# Reading a Helical Binder Against a DUF302 Domain, Mutation by Mutation

The target is a DUF302 domain-containing protein from the Terrabacteria group, and the binder is a 63-residue minibinder that meets it with two helices. The site poses a mixed chemical problem. Much of it is greasy: Phe3, Phe33, Leu74, Met75, Val98, Ile99 and Phe102 of the target all offer nonpolar surface. Set among them are features that want polar partners, including the acid Glu55, the side chain of His35 and stretches of exposed backbone. A binder has to cover the first kind of surface without neglecting the second. Every structure here is a model, and every verdict on binding comes from a computed interface score, not from an experiment.

Target sequence: MQFDYTVSTQKPFAEAVEAVQAALTDSGFRVQFVHDVQETLAEKGFEREPLTIIETCNAKHAHAVLAADPKIALMLPCPVVVYEQNGERFISTLKPSVIGDFYPEADIADAAAAVEKVLVAVIETAR

Starting binder sequence: SLREEYMQEAIDFKEEAQKLLEEAEELEKEGSEEAEEERREKLNEASMNLAMSRFYFILAAQQ

The predicted pose of the binder on its target:
Amino acid sequence: MQFDYTVSTQKPFAEAVEAVQAALTDSGFRVQFVHDVQETLAEKGFEREPLTIIETCNAKHAHAVLAADPKIALMLPCPVVVYEQNGERFISTLKPSVIGDFYPEADIADAAAAVEKVLVAVIETAR
Amino acid sequence: SLREEYMQEAIDFKEEAQKLLEEAEELEKEGSEEAEEERREKLNEASMNLAMSRFYFILAAQQ
């Protein structure tokens, strides 16, 4: 099961992070927190290539999926990650449709697909 | 079952993240430089717990 939607980008890392934030804001999401994971791990003595998690929310989308089943909160909000691997740079998100596969009885497929469509458009705009 | 075990891990990490986010919100009200640094640490820790929660959720979904 492929749980992610991932694209490559030619933008410099900082520009990709900013483009994602702008695209999220334009789509009605609020950027709650931007976490520089490389820095956090470096403080603990671990090395890795740059990776930043953009934690975001949209109350309207969250309300729609939580109304179907509160356990969906485990997957919300779906983060957007900008990361480098072997010198290549990527923008990735977790697909909300994975929730529908895990909880078919929750009948959340339509709400999850709507959120996923917006997140895919955000990523395609920011790439 | 392994699925149930992974789901419980996802729940535990999510609950810890929510606790940390609530603590960060309270620290925002204090406004001191020390409170702001502690707030940022809480947010970073919450972010890592959210990542772990999502990881275990996906593992459970793969069972």

In the starting model, helix 1 of the binder runs past target Phe102 and Leu74, while helix 2 spans from target Phe33 and His35 to Phe102. Each mutant below is compared with the reference, meaning the best design so far.

1. The first mutant combines E15A on helix 1 with S53T on helix 2. Binder Glu15 has no lasting contact with the target, and binder Ser53 only grazes target Leu74. The pair is favored by the calculation, and the mutant becomes the new reference. Thr53 now rests against Leu74, while Ala15 still touches nothing. Threonine's extra methyl group probably suits a leucine neighbor, though the two mutations were not tested apart.

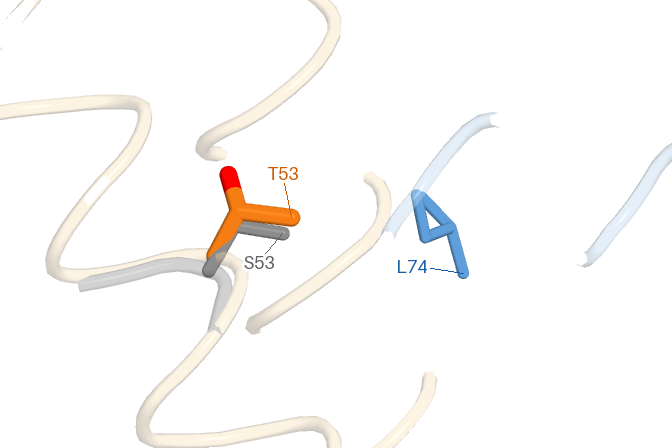
S53T on the binder, drawn with target Leu74. The close-ups each come from a single predicted structure, whose polar contacts are dashed; the text follows the consensus of the predictions, so the two can differ.

2. Next come L43V and S47Q, both on helix 2. Binder Leu43 lies against target Phe33; binder Ser47 touches Phe33 and His35 and hydrogen-bonds to His35. The double mutant is predicted to bind worse, so the reference stays. Val43 keeps its place on Phe33, and Gln47 actually reaches further, adding Ile53 and Glu55 and hydrogen-bonding to both His35 and Glu55. Elsewhere, binder Arg54 loses target Leu94 and binder Phe57 loses target Phe102. Valine's smaller side chain may cover Phe33 less well, but the contact list as a whole does not explain the decline.

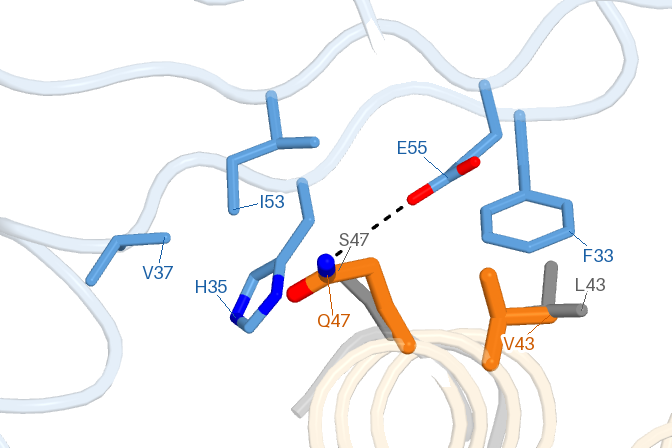
L43V and S47Q on the binder, with target Phe33, His35, Val37, Ile53 and Glu55.

3. This mutant carries K14F on helix 1 and Q62V near the end of helix 2. Binder Lys14 hydrogen-bonds to the backbone of target Ala73 and Leu76 and lies along Leu74; binder Gln62 has only a faint contact with target Phe3. The combination is predicted to be severely damaging, and the reference is unchanged. The model finds no reliable placement for the mutant, so there are no new contacts to read. One likely factor is that phenylalanine's side chain cannot make the hydrogen bonds that lysine made.

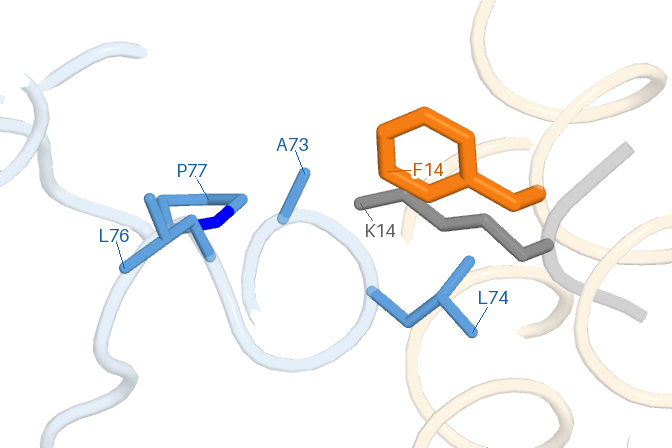
K14F on the binder, with target Ala73, Leu74, Leu76 and Pro77.

4. L43Y and R54K change two positions on helix 2. Leu43 sits on target Phe33. Binder Arg54 forms a salt bridge with target Glu55, hydrogen-bonds to the backbone of Pro77, and touches Pro79 and Leu94. The mutant underperforms in silico and is not carried forward. Tyr43 still covers Phe33, and Lys54 keeps the hydrogen bond to Pro77 and the contact with Pro79 while adding Met75. The salt bridge to Glu55, however, is gone. Its loss may contribute, since lysine keeps the positive charge but not the pairing; binder Phe57 and Ile58 also lose contacts, with target Phe102 and Phe3 respectively.

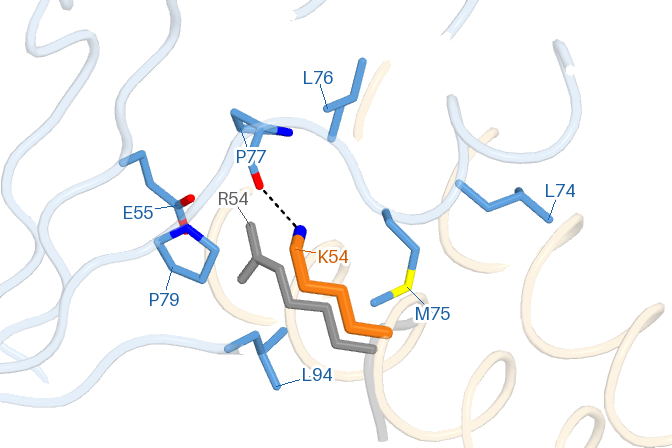
R54K on the binder, with target Glu55, Leu74, Met75, Leu76, Pro77, Pro79 and Leu94.

5. Arg54 is changed again, this time as R54Q, together with Q62N. The arginine has the same salt bridge, backbone hydrogen bond and nonpolar contacts as before, and Gln62 again only brushes target Phe3. The modelled interface deteriorates sharply, and the reference holds. No trustworthy pose emerges, so the new contacts are unknown. Glutamine is neutral and cannot form a salt bridge with Glu55, which probably matters, although Q62N could also play a part.

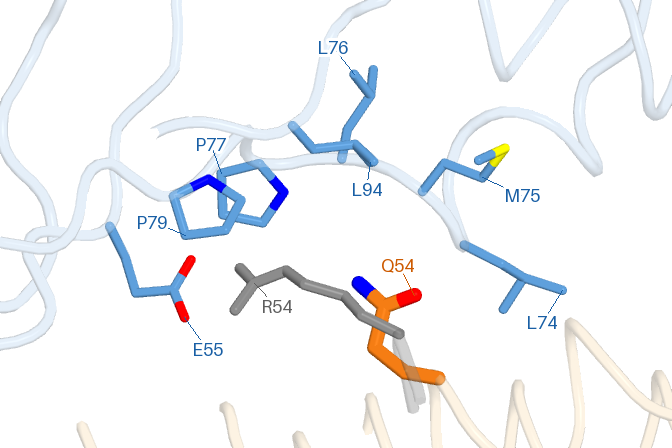
R54Q on the binder, with target Glu55, Leu74, Met75, Leu76, Pro77, Pro79 and Leu94.

6. Three mutations arrive together: A10L and Q18N on helix 1, and I58L on helix 2. Binder Ala10 hardly reaches target Leu74, Gln18 makes no steady contact, and Ile58 touches target Phe3 and Leu94. The trio outperforms the reference in silico and replaces it. Leu10 now lies on Leu74, Leu58 keeps Phe3 but not Leu94, and Asn18 remains without a contact. Binder Phe57 gains target Val98 and gives up Leu74, which Thr53 also leaves. The larger nonpolar side chain at position 10 is a plausible source of benefit, but the trio was never split.

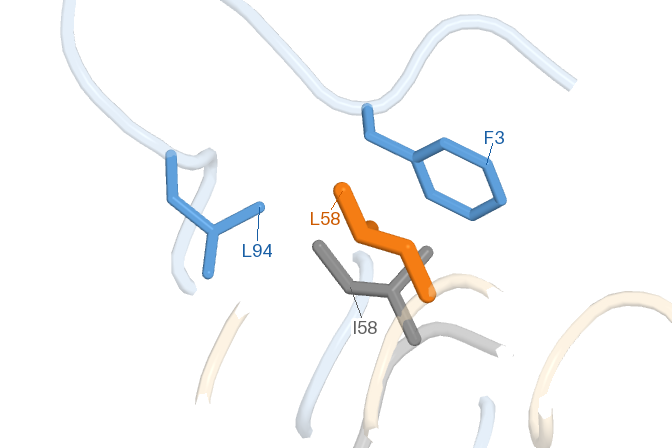
I58L on the binder, with target Phe3 and Leu94.

7. R3D on helix 1 is paired with F57Y on helix 2. Binder Arg3 lies against target Phe102, while binder Phe57 is surrounded by target Met75, Val98, Ile99 and Phe102. The mutant is strongly disfavored by the calculation, and the reference remains. Again the model offers no dependable pose. Tyrosine would bring a polar hydroxyl to a largely nonpolar neighborhood, a likely handicap, but the switch from a positive to a negative charge at position 3 cannot be ruled out.

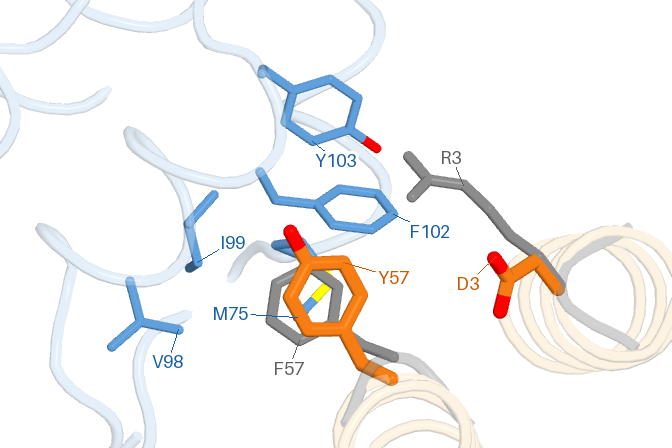
F57Y and R3D, laid onto the earlier design's pose, with target Met75, Val98, Ile99, Phe102 and Tyr103.

8. L58I and A60L both fall on helix 2. Leu58 touches target Phe3, and binder Ala60 touches target Phe102. The pair is predicted to be tolerated, with essentially no change, and the reference is kept. Ile58 and Leu60 hold the same contacts as the residues they replace, although binder Arg3 loses Phe102. All the side chains involved are nonpolar, which probably explains the indifference.

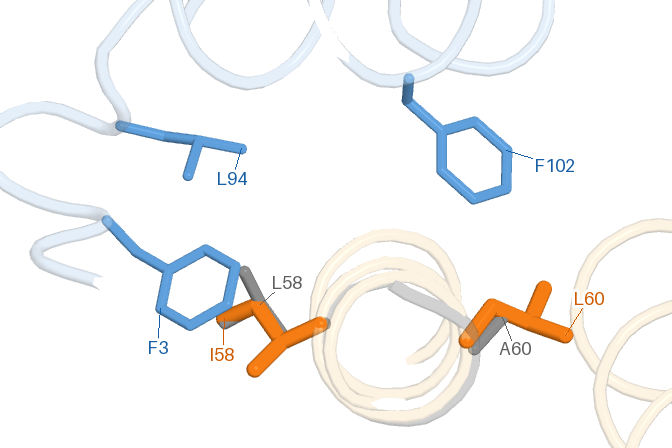
L58I and A60L on the binder, with target Phe3, Leu94 and Phe102.

9. On helix 1, R3K and M7L alter two residues that both rest on target Phe102. The calculation sees no real difference, so this mutant is not adopted either. Lys3 and Leu7 still rest on Phe102, while binder Ile11 loses its contact with target Leu74. Each replacement resembles the original, positive for positive and nonpolar for nonpolar, which likely accounts for the result.

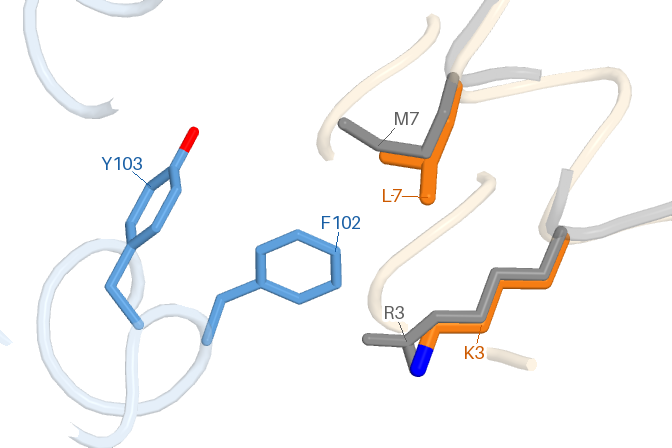
M7L and R3K on the binder, with target Phe102 and Tyr103.

10. A60Y and Q62V sit close together near the end of helix 2. Ala60 lies against target Phe102, and Gln62 now touches target Phe3. The mutant is predicted to bind far worse, and the reference stands. No reliable pose is available. Since the A60L pair was tolerated, greater size alone is not clearly the fault; tyrosine's still larger, partly polar side chain may be, but Q62V changed too.

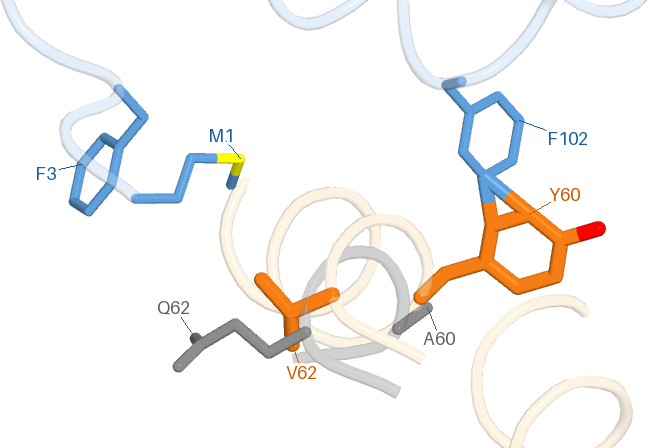
A60Y and Q62V on the binder, with target Met1, Phe3 and Phe102.

11. L21M on helix 1 is combined with R40Q at the start of helix 2. Binder Leu21 rests on target Phe33, and binder Arg40 makes only passing contact with Phe33 and Val34. The modelled interface improves, and the mutant becomes the reference. Met21 stays on Phe33, while Gln40 hydrogen-bonds to the backbone of target Val34. That new bond may help, and it comes despite the loss of Lys14's hydrogen bond to the Ala73 backbone and Ser47's contact with Phe33. The two mutations' shares remain unknown.

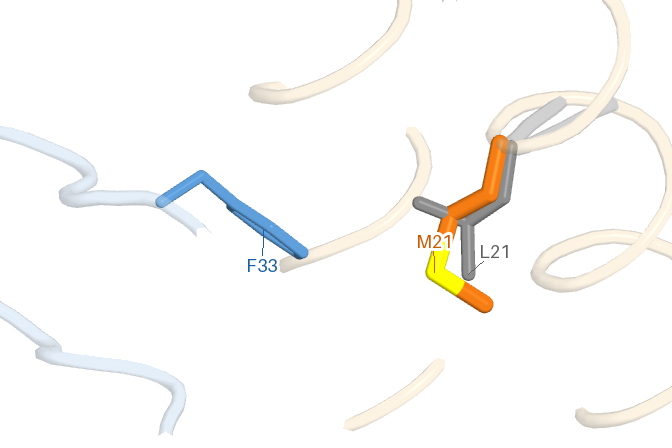
L21M on the binder, with target Phe33.

12. R3W, F57L and L58F are made together. Arg3 covers target Phe102; Phe57 touches Met75, Val98, Ile99 and Phe102; Leu58 touches Phe3. The triple mutant is predicted to be highly damaging and is dropped. Trp3 barely meets Phe102, Leu57 contacts Phe3, Met75 and Phe102 but not Val98 or Ile99, and Phe58 stays on Phe3. The whole binder also shifts, so no single mutation can be blamed. Losing the aromatic ring at position 57 is one possible contributor.

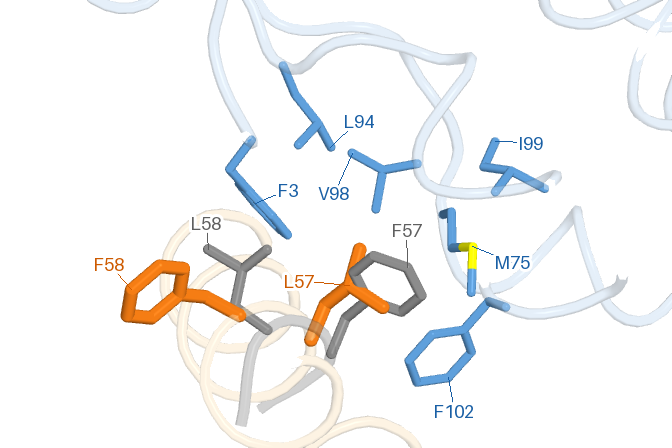
F57L and L58F on the binder, with target Phe3, Met75, Leu94, Val98, Ile99 and Phe102.

13. Another triple mutant joins R3L and L10G on helix 1 to F57L on helix 2. Arg3 rests on target Phe102, Leu10 on target Leu74, and Phe57 on its usual group of Met75, Val98, Ile99 and Phe102. In silico it falls far short of the reference, which is retained. Leu3 and Gly10 have no steady contacts, and Leu57 reaches only Leu74 and Met75. Lys14 regains hydrogen bonds to the backbone of Ala73 and Leu76, evidently without rescuing the design. The lost nonpolar contact is a reasonable explanation, shared among three changes.

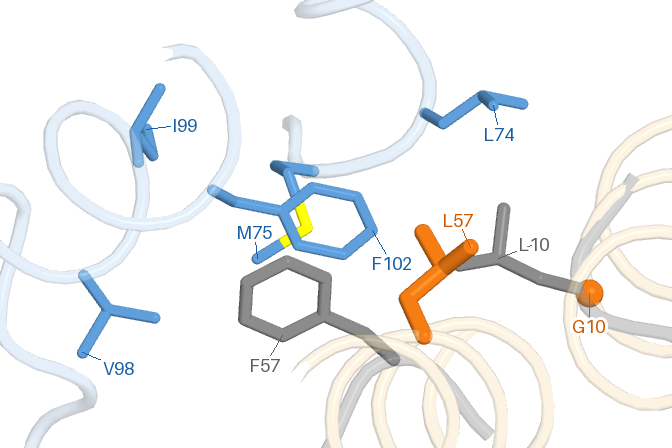
L10G and F57L on the binder, with target Leu74, Met75, Val98, Ile99 and Phe102.

14. I11Y on helix 1 and L58V on helix 2 come next. Binder Ile11 lies on target Leu74, and Leu58 on target Phe3. The outcome is a near tie, and the reference is left in place. Tyr11 and Val58 keep those contacts, while Arg54 picks up target Leu94 and binder Ala61 picks up Phe3. Retained nonpolar contact probably makes both changes acceptable.

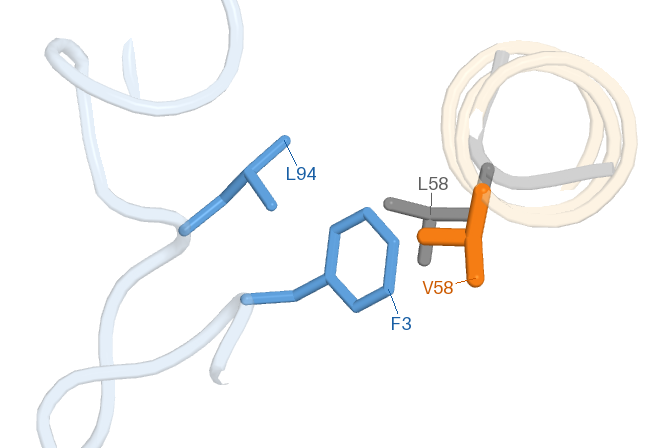
L58V on the binder, with target Phe3 and Leu94.

15. L43R and A61D each place a charge on helix 2. Leu43 touches target Phe33, and Ala61 touches target Phe102. The pair is disfavored by the calculation and goes no further. Arg43 still lies along Phe33 and even hydrogen-bonds to the backbone of target Gln32, and Asp61 stays near Phe102. Charged groups beside phenylalanines are probably a poor match, though which one costs more is unclear.

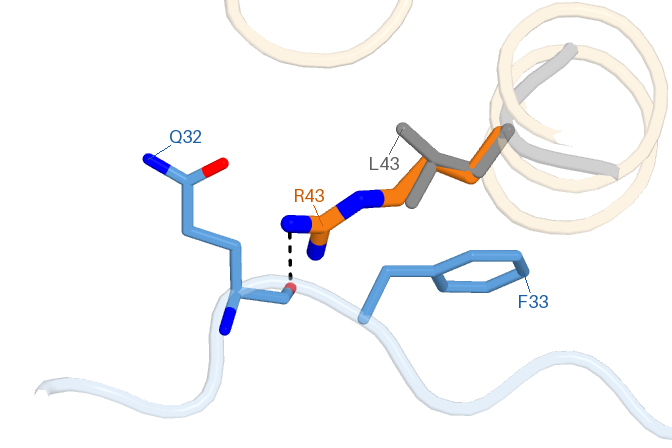
L43R on the binder, with target Gln32 and Phe33.

16. L43F and N44T are neighbors on helix 2. Leu43 covers target Phe33, and binder Asn44 touches target His35. The mutant is predicted to bind worse than the reference, which is kept. Phe43 remains on Phe33, and Thr44 touches both His35 and Thr40, but binder Met21 loses Phe33. The bulkier ring at position 43 may crowd Met21 out, yet the contacts alone do not settle it.

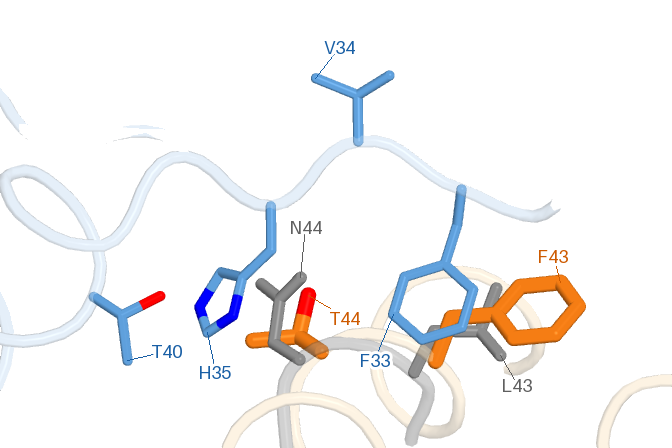
L43F and N44T on the binder, with target Phe33, Val34, His35 and Thr40.

17. K14N on helix 1 accompanies F57M on helix 2. In the current reference Lys14 lies along target Leu74, and Phe57 touches Met75, Val98, Ile99 and Phe102. The modelled interface deteriorates, and the mutant is set aside. Asn14 stays on Leu74 and hydrogen-bonds to its backbone; Met57 keeps Met75 and Phe102 but loses Val98 and Ile99. Methionine is nonpolar but lacks an aromatic ring, which may be why it covers less here.

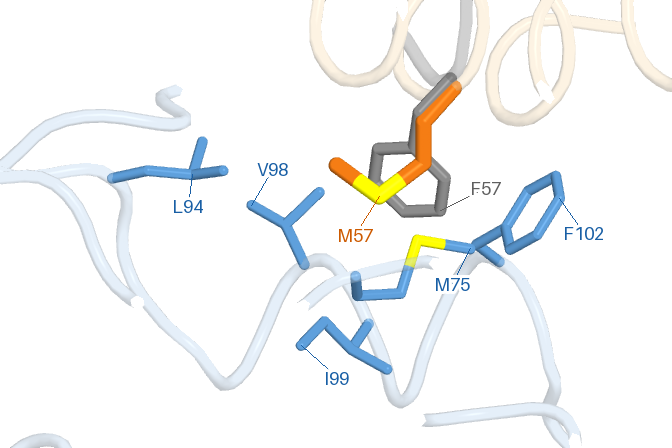
F57M on the binder, with target Met75, Leu94, Val98, Ile99 and Phe102.

18. M21K on helix 1 is tested with R54Q on helix 2. Met21 rests on target Phe33; Arg54 holds its salt bridge to Glu55, its hydrogen bond to the Pro77 backbone and its contact with Pro79. The mutant is predicted to be severely damaging, so the reference survives. Lys21 leaves Phe33 and only skims Glu55, while Gln54 has just weak contacts with Met75, Pro77 and Leu94. The missing salt bridge is a likely cause, with the lost contact on Phe33 a possible second.

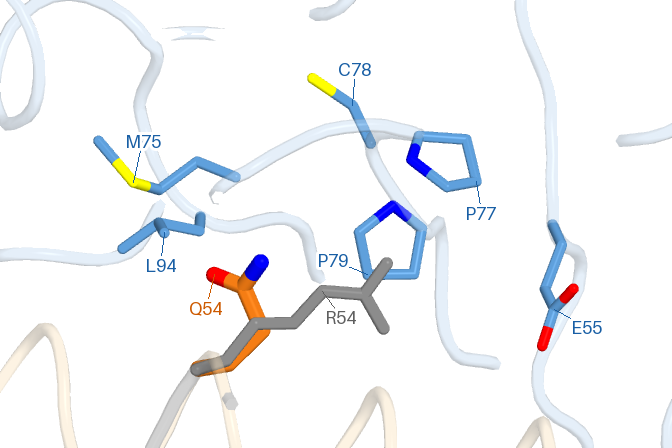
R54Q on the binder, with target Glu55, Met75, Pro77, Cys78, Pro79 and Leu94.

The best design overall is therefore the mutant from paragraph 11, which also carries the mutations kept from paragraphs 1 and 6. It is predicted to bind far better than the starting design.

Final binder sequence: SLREEYMQELIDFKAEANKLMEEAEELEKEGSEEAEEERQEKLNEASMNLAMTRFYFLLAAQQ

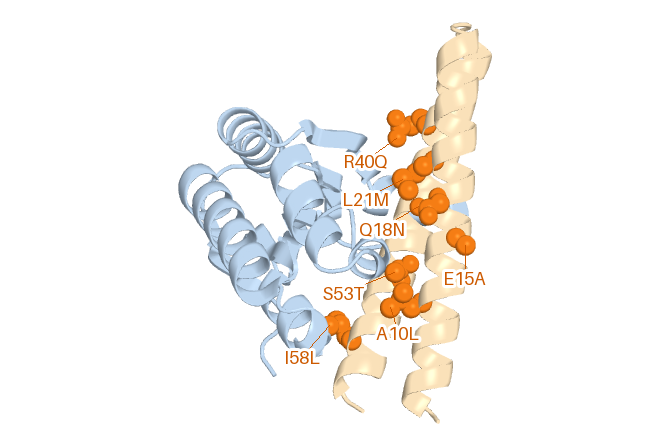
The whole final complex, with the target in pale blue, the binder in pale orange and the side chains that differ from the start as orange spheres.

What does this target want from a binder? The predictions favor arginine at position 54, where it pairs with target Glu55 and hydrogen-bonds to the Pro77 backbone. Lysine came with a plain loss and glutamine, twice, with a large one, always beside another mutation. They also favor phenylalanine at position 57, against target Met75, Val98, Ile99 and Phe102; tyrosine, leucine and methionine all appeared in weaker mutants, though never alone.

Leucine looks best at position 43, facing target Phe33. Valine, tyrosine, arginine and phenylalanine all kept that contact, yet each belonged to a mutant that fared worse. Nonpolar residues also suit position 10, against Leu74, and position 21, against Phe33. Position 58 is more forgiving: leucine, isoleucine and valine seem interchangeable against Phe3. Positions 7 and 11 likewise accept another side chain that can cover nonpolar surface, and position 3 accepts lysine for arginine.

Polar side chains earn their place where the target offers a polar partner, as Gln40 may do at the Val34 backbone. At position 14, lysine is the safer choice over phenylalanine or asparagine. The predictions advise against removing the charge at position 54, and suggest caution with tyrosine at position 60 and with new charges facing Phe33 or Phe102. Most of these mutations were tested in company, so they are best treated as leads to test one at a time.